Student: What surface does the binder cover on this LuxR family transcriptional regulator from Burkholderia?

Target: MPIGGQMSCFVDPLKLIFDHYPGLWGCQDSESRFIHVNDAFAKVVGVRDPRELEDKSAFDLPCGSSNCAAQFQAQDREVRETGRAIKVLDIHPYASGVWMAFVFTKIPLVDRNDEIVGTIFHATELSQIDMITLGRVIGDSYAGKRIGGPVEQGSYRIDSPRDALELTERERQVLFFLARNKTAKDIANILGLSARTIEQYMENLRCKFSASSKNELIDLAAGAGYCNRIPQSLLRNQLSVVLERGEPQMRDAREAARVPPAIIAML

Starting binder: MRFSDEELERLEDFDALMRQLRLLQREIFEEDAGIFGSPEEFRRRFSELEERVVERFLRERYGEEEAERILEVMRRIPRYFLE

Predicted complex (target, then binder):
């Protein structure tokens, strides 16, 4: 009986993607233990042979990202429970204490019965210029506190453009910097807009949150979870961005009705 | 038309793998192409890898001869590989 009985029979064929397409790749079982990781992931976390991570968890990583392992596992659990992909900005001291920033995408891993049995993750590194810019912005905004490194360690969720409050993309960008204690003039310089335009966005935000002041706006936004969100668009132009909480997974009719009759006749 | 239990299992296995691959394409490959590179180059790389993934799965699951027969048919149907 193969150990893959708790794991998807798709993992072995999927290794072709994991091992040949750029980025950090891997997959984890229903307990968030690594099933497979590619060479790029192993190198970043400081493991010489990717197979050393098999059956290990993020708590066992030999780099600073292990400090957030509980958060990674909560993210993995969310993917397994909801069936939705998530995107996460991860900024940690990796192998040899080197601080790096990655955008991780986590999606469900399914088995042959279309049951979710784990997660697949893929990550790409932000450029050094993007990381310095993002680190300066994030690092400077936490209550005047400066962490000795360029960026505060953390795992952050990347927002979808579609949100319950229906903020526009510019409103999300402005709110992100307001929560990080930037002035309208600072934000204007960062976004390449006029300060007057930024002040208009600030007024729109106060109206949408029913806030009477900038400080009240920031408090209300924090309570609604916006302070831990990075707008996708900030990660593209200085700041490149993508993405979303995935669309709800459609798990309705089987795809047998979509298989061409010629293939069925062959089988 | 009646199918044996093995034929039904093949259809279900194939459908499930294709759903996994579509999820990868949608959530990782297409989004990455929009952020990090040329969409055309990204789709080409995914198509090449997708075909190899399907081939490996079919060979492991159904054996060499049956897999090649299935692949020959699939290559003629553009919606699986030639988009």
């Amino acid at each position: 009986m193969p150990i893959g009985g708790q794991m998807s029979c798709f993992v072995d064929p999927l290794k072709l993607i994991f091992d040949h397409y750029p980025g950090l790749w891997g997959c984890q079982d229903s307990e968030s233990r690594f099933i497979h990781v590619n060479d790029a992931f192993a190198k970043v976390v400081g493991v010489r042979d990717p197979r050393e991570l098999e059956d290990k968890s993020a708590f066992d990583l030999p780099c600073g990202s292990s400090n957030c392992a509980a958060q990674f596992q909560a993210q993995d659990r969310e993917v397994r429970e909801t069936g939705r992909a998530i995107k996460v900005l991860d900024i940690h001291p990796y192998a040899s204490g080197v601080w790096m920033a990655f955008v991780f995408t986590k999606i469900p891993l399914v088995d042959r019965n279309d049951e979710i049995v784990g997660t697949i993750f893929h990550a790409t590194e932000l450029s050094q210029i993007d990381m310095i810019t993002l680190g300066r912005v994030i690092g400077d905004s936490y209550a005047g506190k400066r962490i000795g490194g360029p960026v505060e360690q953390g795992s952050y969720r990347i927002d979808s453009p579609r949100d319950a409050l229906e903020l526009t993309e510019r409103e999300r960008q402005v709110l992100f910097f307001l929560a990080r204690n930037k002035t309208a003039k600072d934000i204007a310089n960062i976004l390449g807009l006029s300060a007057r335009t930024i002040e208009q966005y600030m007024e729109n935000l106060r109206c949408k949150f029913s806030a009477s002041s900038k400080n009240e706006l920031i408090d209300l936004a924090a309570g609604a979870g916006y302070c831990n969100r990075i707008p996708q668009s900030l990660l593209r132009n200085q700041l490149s961005v993508v993405l979303e909480r995935g669309e709800p997974q459609m798990r309705d009719a089987r795809e047998a009705a979509r298989v061409p009759p010629a293939i069925i006749a062959m089988l | 038309m009646r199918f044996s239990d093995e034929e039904l299992e093949r259809l279900e296995d194939f459908d499930a793998l294709m759903r996994q691959l579509r999820l990868l394409q949608r959530e990782i490959f297409e989004e990455d192409a929009g952020i990090f590179g040329s969409p055309e180059e990204f789709r080409r790389r995914f198509s090449e890898l997708e075909e190899r993934v399907v081939e490996r799965f079919l060979r492991e699951r159904y054996g060499e001869e049956e897999a090649e027969r299935i692949l020959e048919v699939m290559r003629r149907i553009p919606r699986y590989f030639l988009e």

Tutor: The binder's first helix crosses a sheet around target Trp25 and Ile107, its second lies along target Pro13 to Tyr21, and its third meets the target's tail near Ile263. All structures and changes in binding here are computed, not measured.

Student: Taking the starting binder as the reference, how does Ile35Tyr/Arg69Glu compare in affinity?

Tutor: It is predicted to match the reference closely, so neither edit stays. In the first helix, Ile35 has no steady contact, and tyrosine only grazes target Glu125. In the third, position 69 rests against target Met266 with either charge, suggesting that charge matters little there.

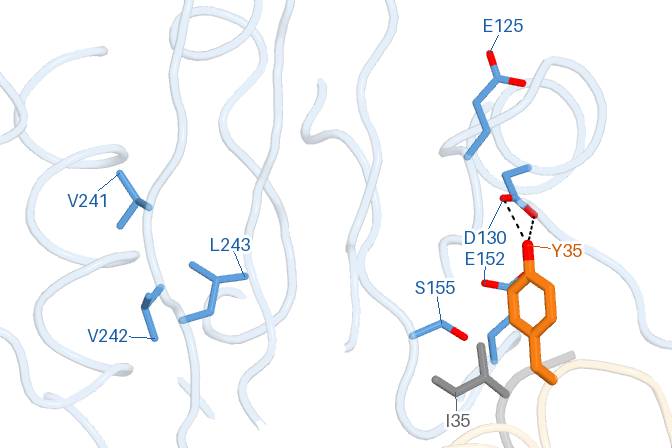
Ile35Tyr near target Glu125, with the old side chain gray, the new one orange and target residues blue. The close-ups each come from a single predicted structure, whose polar contacts are dashed; a bond that most other predictions lack is treated as absent in the text.

Student: Is the interaction likely to be reinforced by Met18Arg?

Tutor: No, likely undermined, and the edit is dropped. Neither side chain at this first-helix position touches the target steadily. Binder contacts with target Leu16 and Leu267 disappear elsewhere, but the cause is unclear.

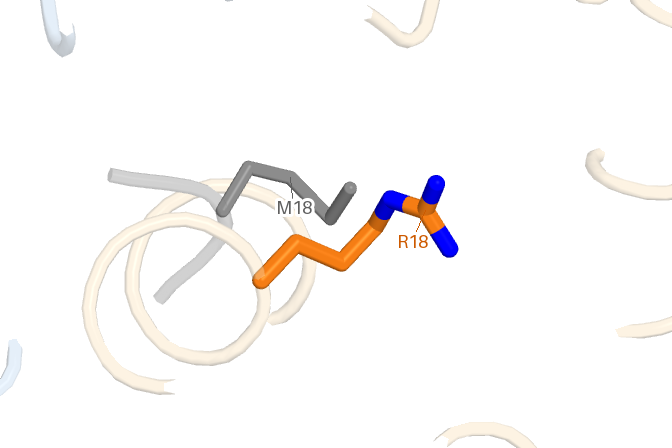
Met18Arg, with no target residue close enough to draw.

Student: Does Glu27Leu/Asp32Asn make the association less stable?

Tutor: Yes, it is predicted to, so both edits go. Leucine keeps Glu27's packing on target Ala85 and Ile107 and adds Gln249, but the backbone hydrogen bond to target Lys87 vanishes. Asn32, like the aspartate, hardly reaches the target. The pose shifts, pulling binder Leu23 off the sheet, and neither edit can be blamed alone.

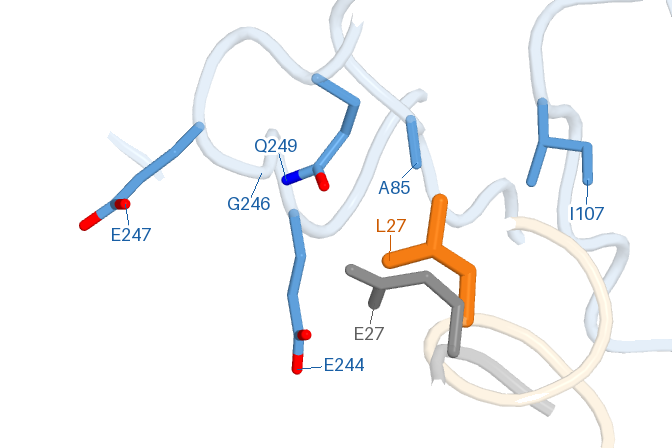
Glu27Leu beside target Ala85, Ile107 and Gln249.

Student: How does Val73Arg compare with the reference?

Tutor: Its predicted affinity is about equal, and valine stays. That third-helix valine packs against target Ile263 and Met266, whereas arginine only brushes Ala265 and Met266. This hydrophobic contact seems dispensable.

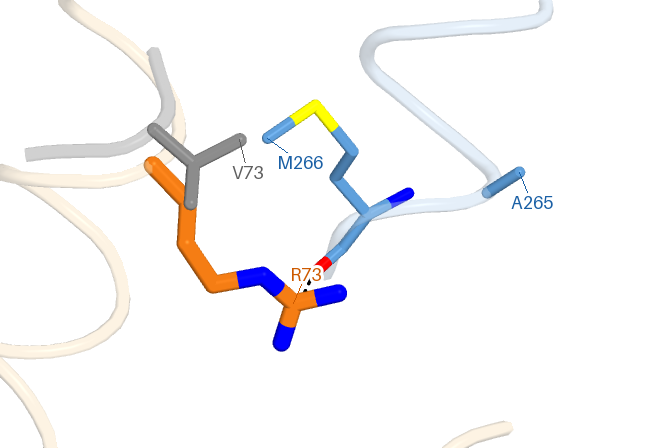
Val73Arg near target Ala265 and Met266, with the old binder laid onto the new pose.

Student: Would Arg19Gln/Arg52Phe reinforce the interaction?

Tutor: No, it is likely undermined, so the reference stands. In the first helix, position 19 trades a salt bridge with target Asp114 for a hydrogen bond to target Arg254. In the second, Phe52 lies on target Leu16 as arginine does. Binder Leu17 also leaves target Phe10 for Pro13, but the edits' separate effects are unknown.

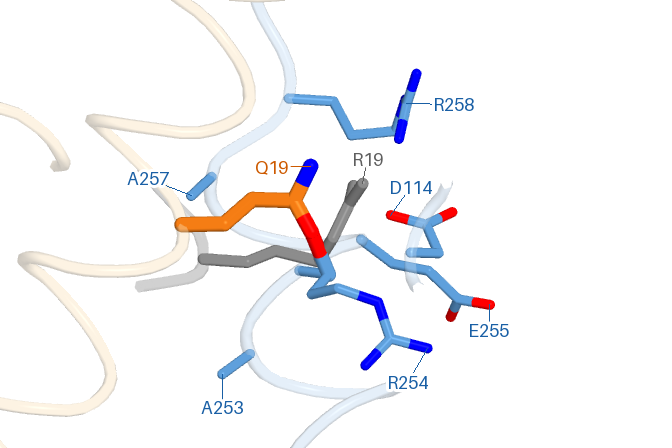
Arg19Gln near target Asp114 and Arg254.

Student: Does Asp15Ala destabilize the association?

Tutor: No, predicted stability is about the same, and it is not kept. Both side chains merely skim target Val259 from the first helix, so the carboxylate probably contributes little.

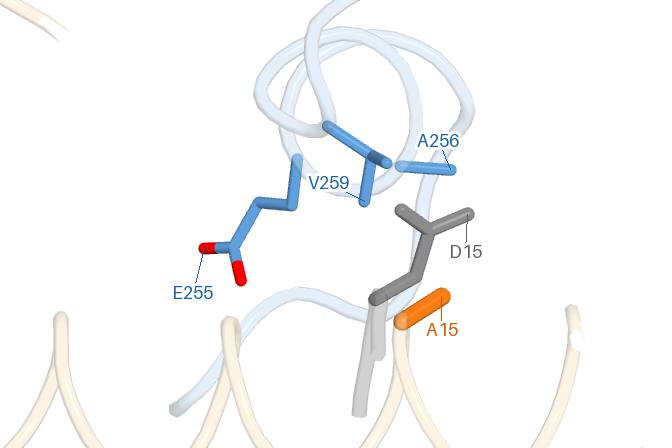
Asp15Ala near target Val259.

Student: Where does Gln20Asn/Leu23His stand in affinity?

Tutor: Level with the reference in the prediction, which leaves the reference in place. Binder Gln20 hydrogen-bonds to the backbone of target Pro108 and Val110 and packs on Leu109 and Val110; the shorter asparagine keeps only the Val110 bond. Position 23 leaves target Ile107 and Pro108 for Gln249. New contacts, including binder Leu17 with target Leu14, may compensate.

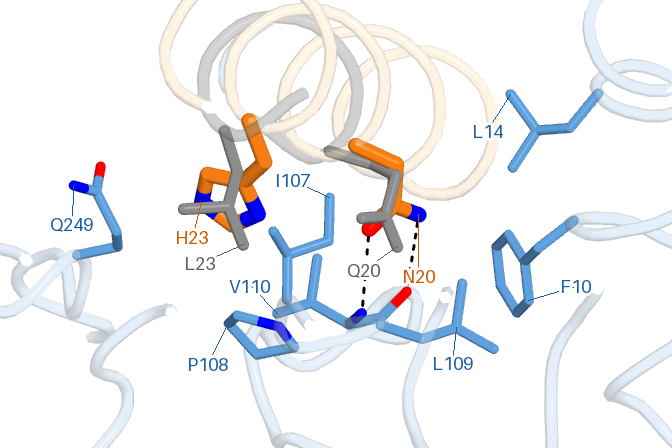
Gln20Asn/Leu23His beside target Ile107, Pro108, Val110 and Gln249.

Student: Is Asp15Arg/Val53Leu likely to strengthen the interaction?

Tutor: No, likely to weaken it, and both are discarded. Position 15 still only skims target Val259. In the second helix, Leu53 keeps valine's contacts with target Pro13 and Ile17 but swaps Leu16 for Leu14, while binder Arg56 loses Pro13 and Leu16. The longer side chain may fit this spot poorly, though it is not tested alone.

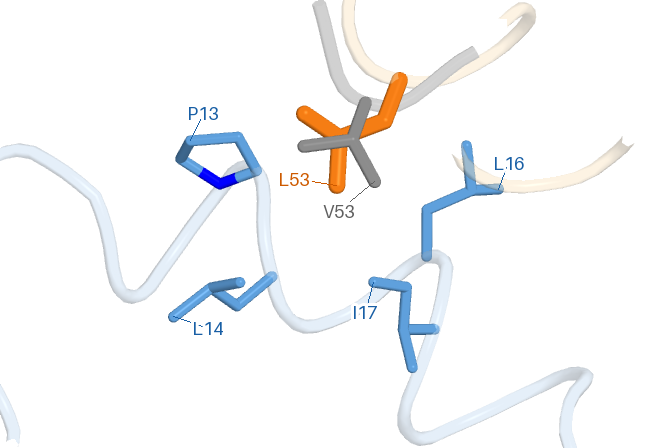
Val53Leu among target Pro13, Leu14, Leu16 and Ile17.

Student: Does Asp32Phe make the association less stable?

Tutor: No, it is predicted to become more stable, and this variant becomes the reference. Aspartate scarcely reaches target His122 and Thr124, whereas phenylalanine packs against target Tyr21, Pro22, Trp25 and His122. A large nonpolar ring plausibly suits this aromatic patch better than a small charged group, even though binder Leu24 and Ile28 give up some sheet contacts.

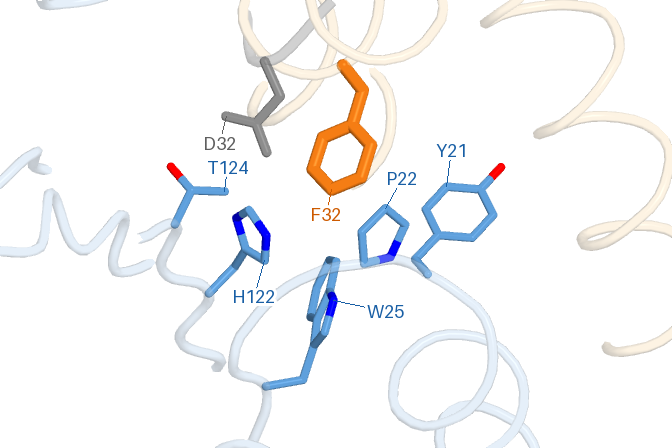
Asp32Phe beside target Tyr21, Pro22, Trp25 and His122.

Student: How does Leu11Val/Arg19Gln compare with this new reference?

Tutor: The prediction is a close match, so neither is adopted. The smaller Val11 loosens first-helix packing on target Val259, Ile264 and Leu267. Gln19 loses the salt bridge to target Asp114 and rests on Ala253. That bridge therefore looks nonessential, and may not explain the earlier Arg19Gln/Arg52Phe result.

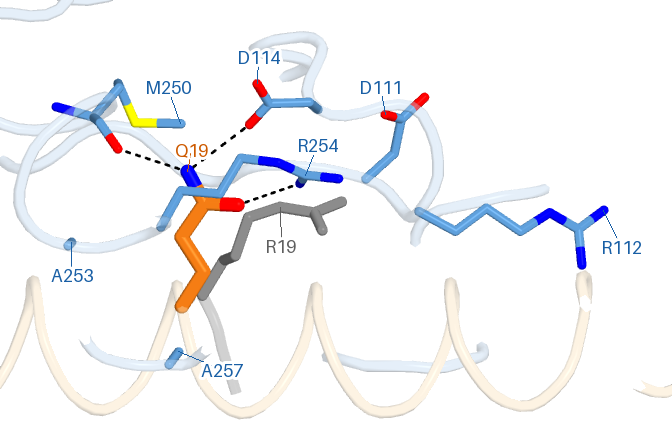
Arg19Gln near target Asp114, Ala253 and Arg254.

Student: Might Arg69Phe reinforce the interaction?

Tutor: No, it is likely left as is, and arginine remains. In this reference, Arg69 hydrogen-bonds to the backbone of target Met266. The ring cannot, and only brushes Met266 and Leu267. As with glutamate earlier, the position seems tolerant.

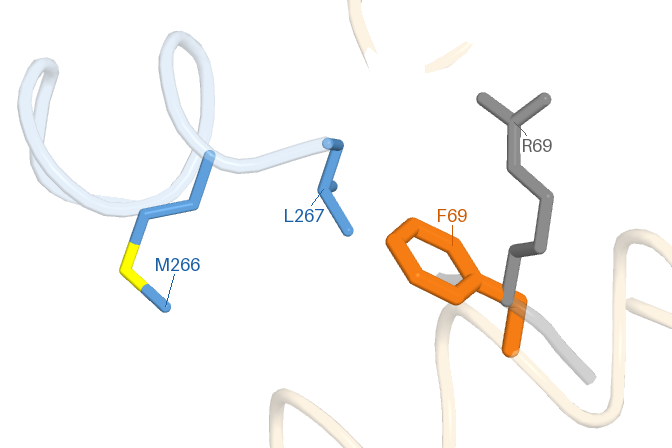
Arg69Phe near target Met266 and Leu267.

Student: Is the association less stable with Leu17Ala/Arg22Glu?

Tutor: Yes, far less in the prediction, and both are rejected. The variant cannot be placed reliably on the target, so its contacts are unknown. In the reference's first helix, Leu17 packs on target Phe10, while Arg22 just grazes target Ala257. Alanine could leave a hydrophobic gap, but the charge reversal may also contribute.

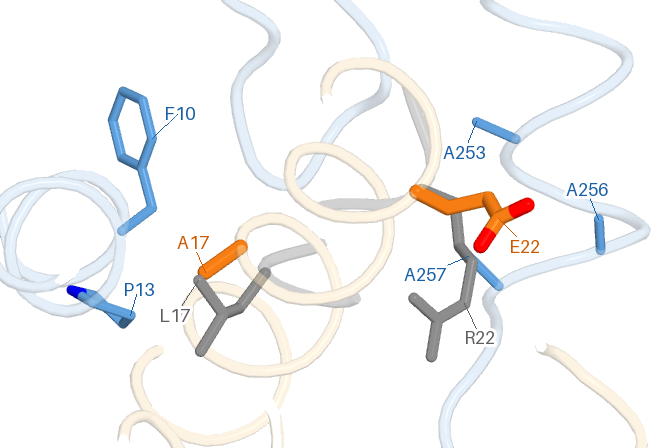
Leu17Ala/Arg22Glu with target Phe10, Pro13 and Ala257.

Student: How does Met18Arg/Leu49Ile compare in affinity?

Tutor: It is predicted to outperform the reference and replaces it, carrying both edits forward. Met18 grazes target Ala257, while arginine has no steady partner. In the second helix, Ile49 retains leucine's packing on target Leu16, Ile17 and Tyr21 but loses His20. Binder Phe46 gains target Ile17, and binder Phe57 gains target Cys9, so isoleucine's different branching may reseat the helix. Met18Arg alone is unfavorable in the starting binder, but with the background changed, isoleucine cannot take sole credit.

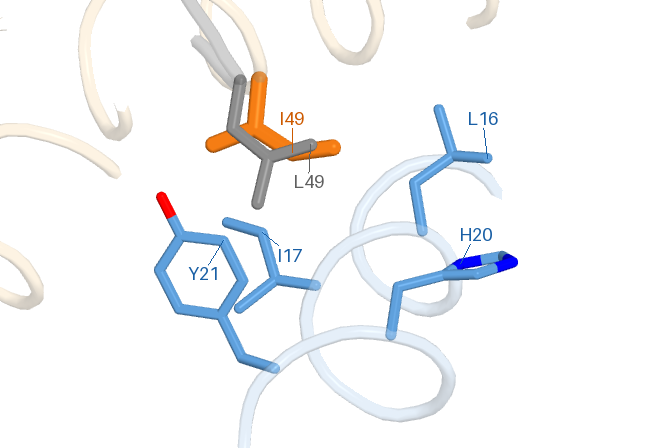
Leu49Ile against target Leu16, Ile17, His20 and Tyr21.

Student: Is Arg26Asn likely to reinforce the interaction?

Tutor: No, likely no real change, so the reference holds. The first-helix arginine forms a salt bridge with target Asp252, whereas asparagine only brushes target Gln249. The bridge may be worth little because water competes for both charges.

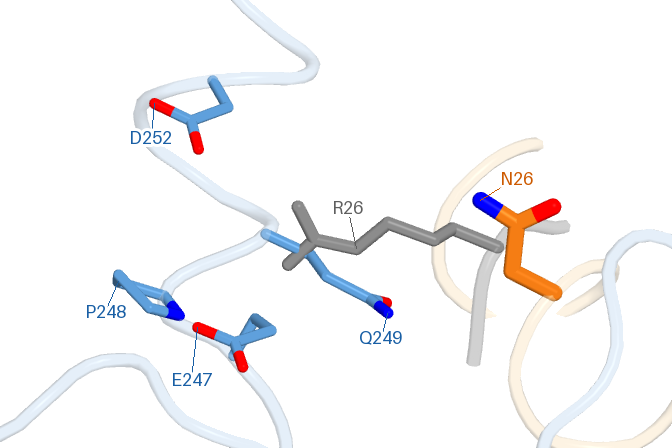
Arg26Asn near target Gln249 and Asp252.

Student: Does Arg10Tyr/Gln20Asn make the association less stable?

Tutor: Yes, stability is predicted to fall, and neither stays. Position 10 has no steady target contact either way. Asn20 again keeps only the bond to target Val110. The pose shifts, and binder Leu17 leaves target Phe10. Since Gln20Asn is tolerated alongside Leu23His, its effect may depend on context, or Tyr10 may act indirectly.

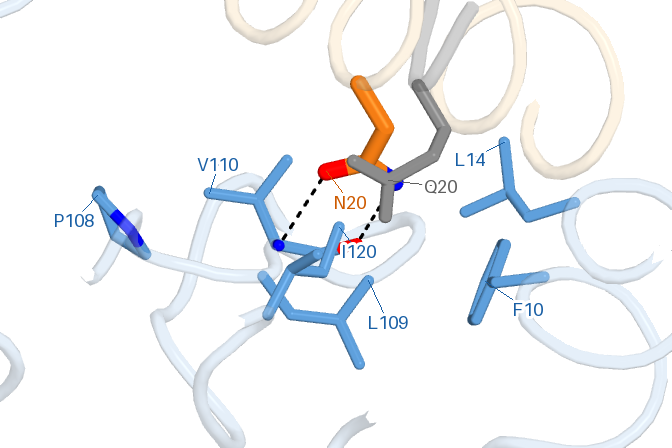
Gln20Asn beside target Pro108, Leu109 and Val110.

Student: Which design is best overall?

Tutor: The one carrying Met18Arg/Asp32Phe/Leu49Ile. It is predicted to bind far better than the start, with a confidently modelled interface.

Final binder: MRFSDEELERLEDFDALRRQLRLLQREIFEEFAGIFGSPEEFRRRFSEIEERVVERFLRERYGEEEAERILEVMRRIPRYFLE

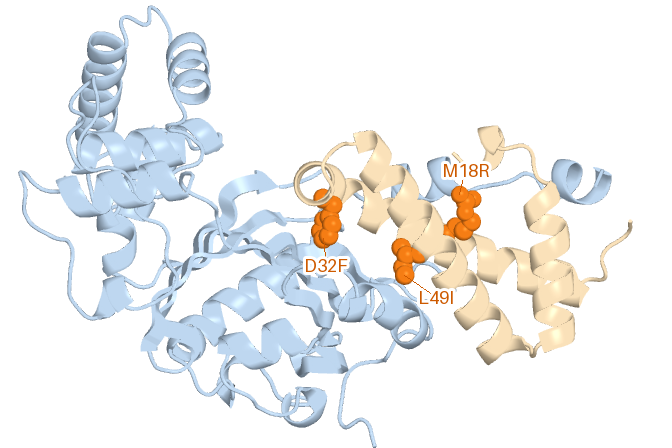
The whole final complex, with the target pale blue, the binder pale orange and side chains that differ from the start as orange spheres.

Student: What does this target want from a binder?

Tutor: The predictions favor a large aromatic side chain at binder position 32, against target Tyr21, Pro22, Trp25 and His122. That is the only gain traced to a single edit. They also favor branched hydrophobic residues along the target's Pro13 to Ile17 helix, with isoleucine at binder position 49, accompanied by Arg18, and valine at 53.

On evidence from paired edits, they favor keeping binder Leu17 on target Phe10, Gln20 reaching the target backbone at Pro108 and Val110, and Glu27 by target Lys87. Binder positions 69 and 73 near the target's tail look tolerant, and the salt bridges from binder Arg19 and Arg26 seem optional.

The predictions argue against a small polar residue at 32, against enlarging Val53 together with Asp15Arg, and above all against shrinking Leu17 while reversing the charge at 22.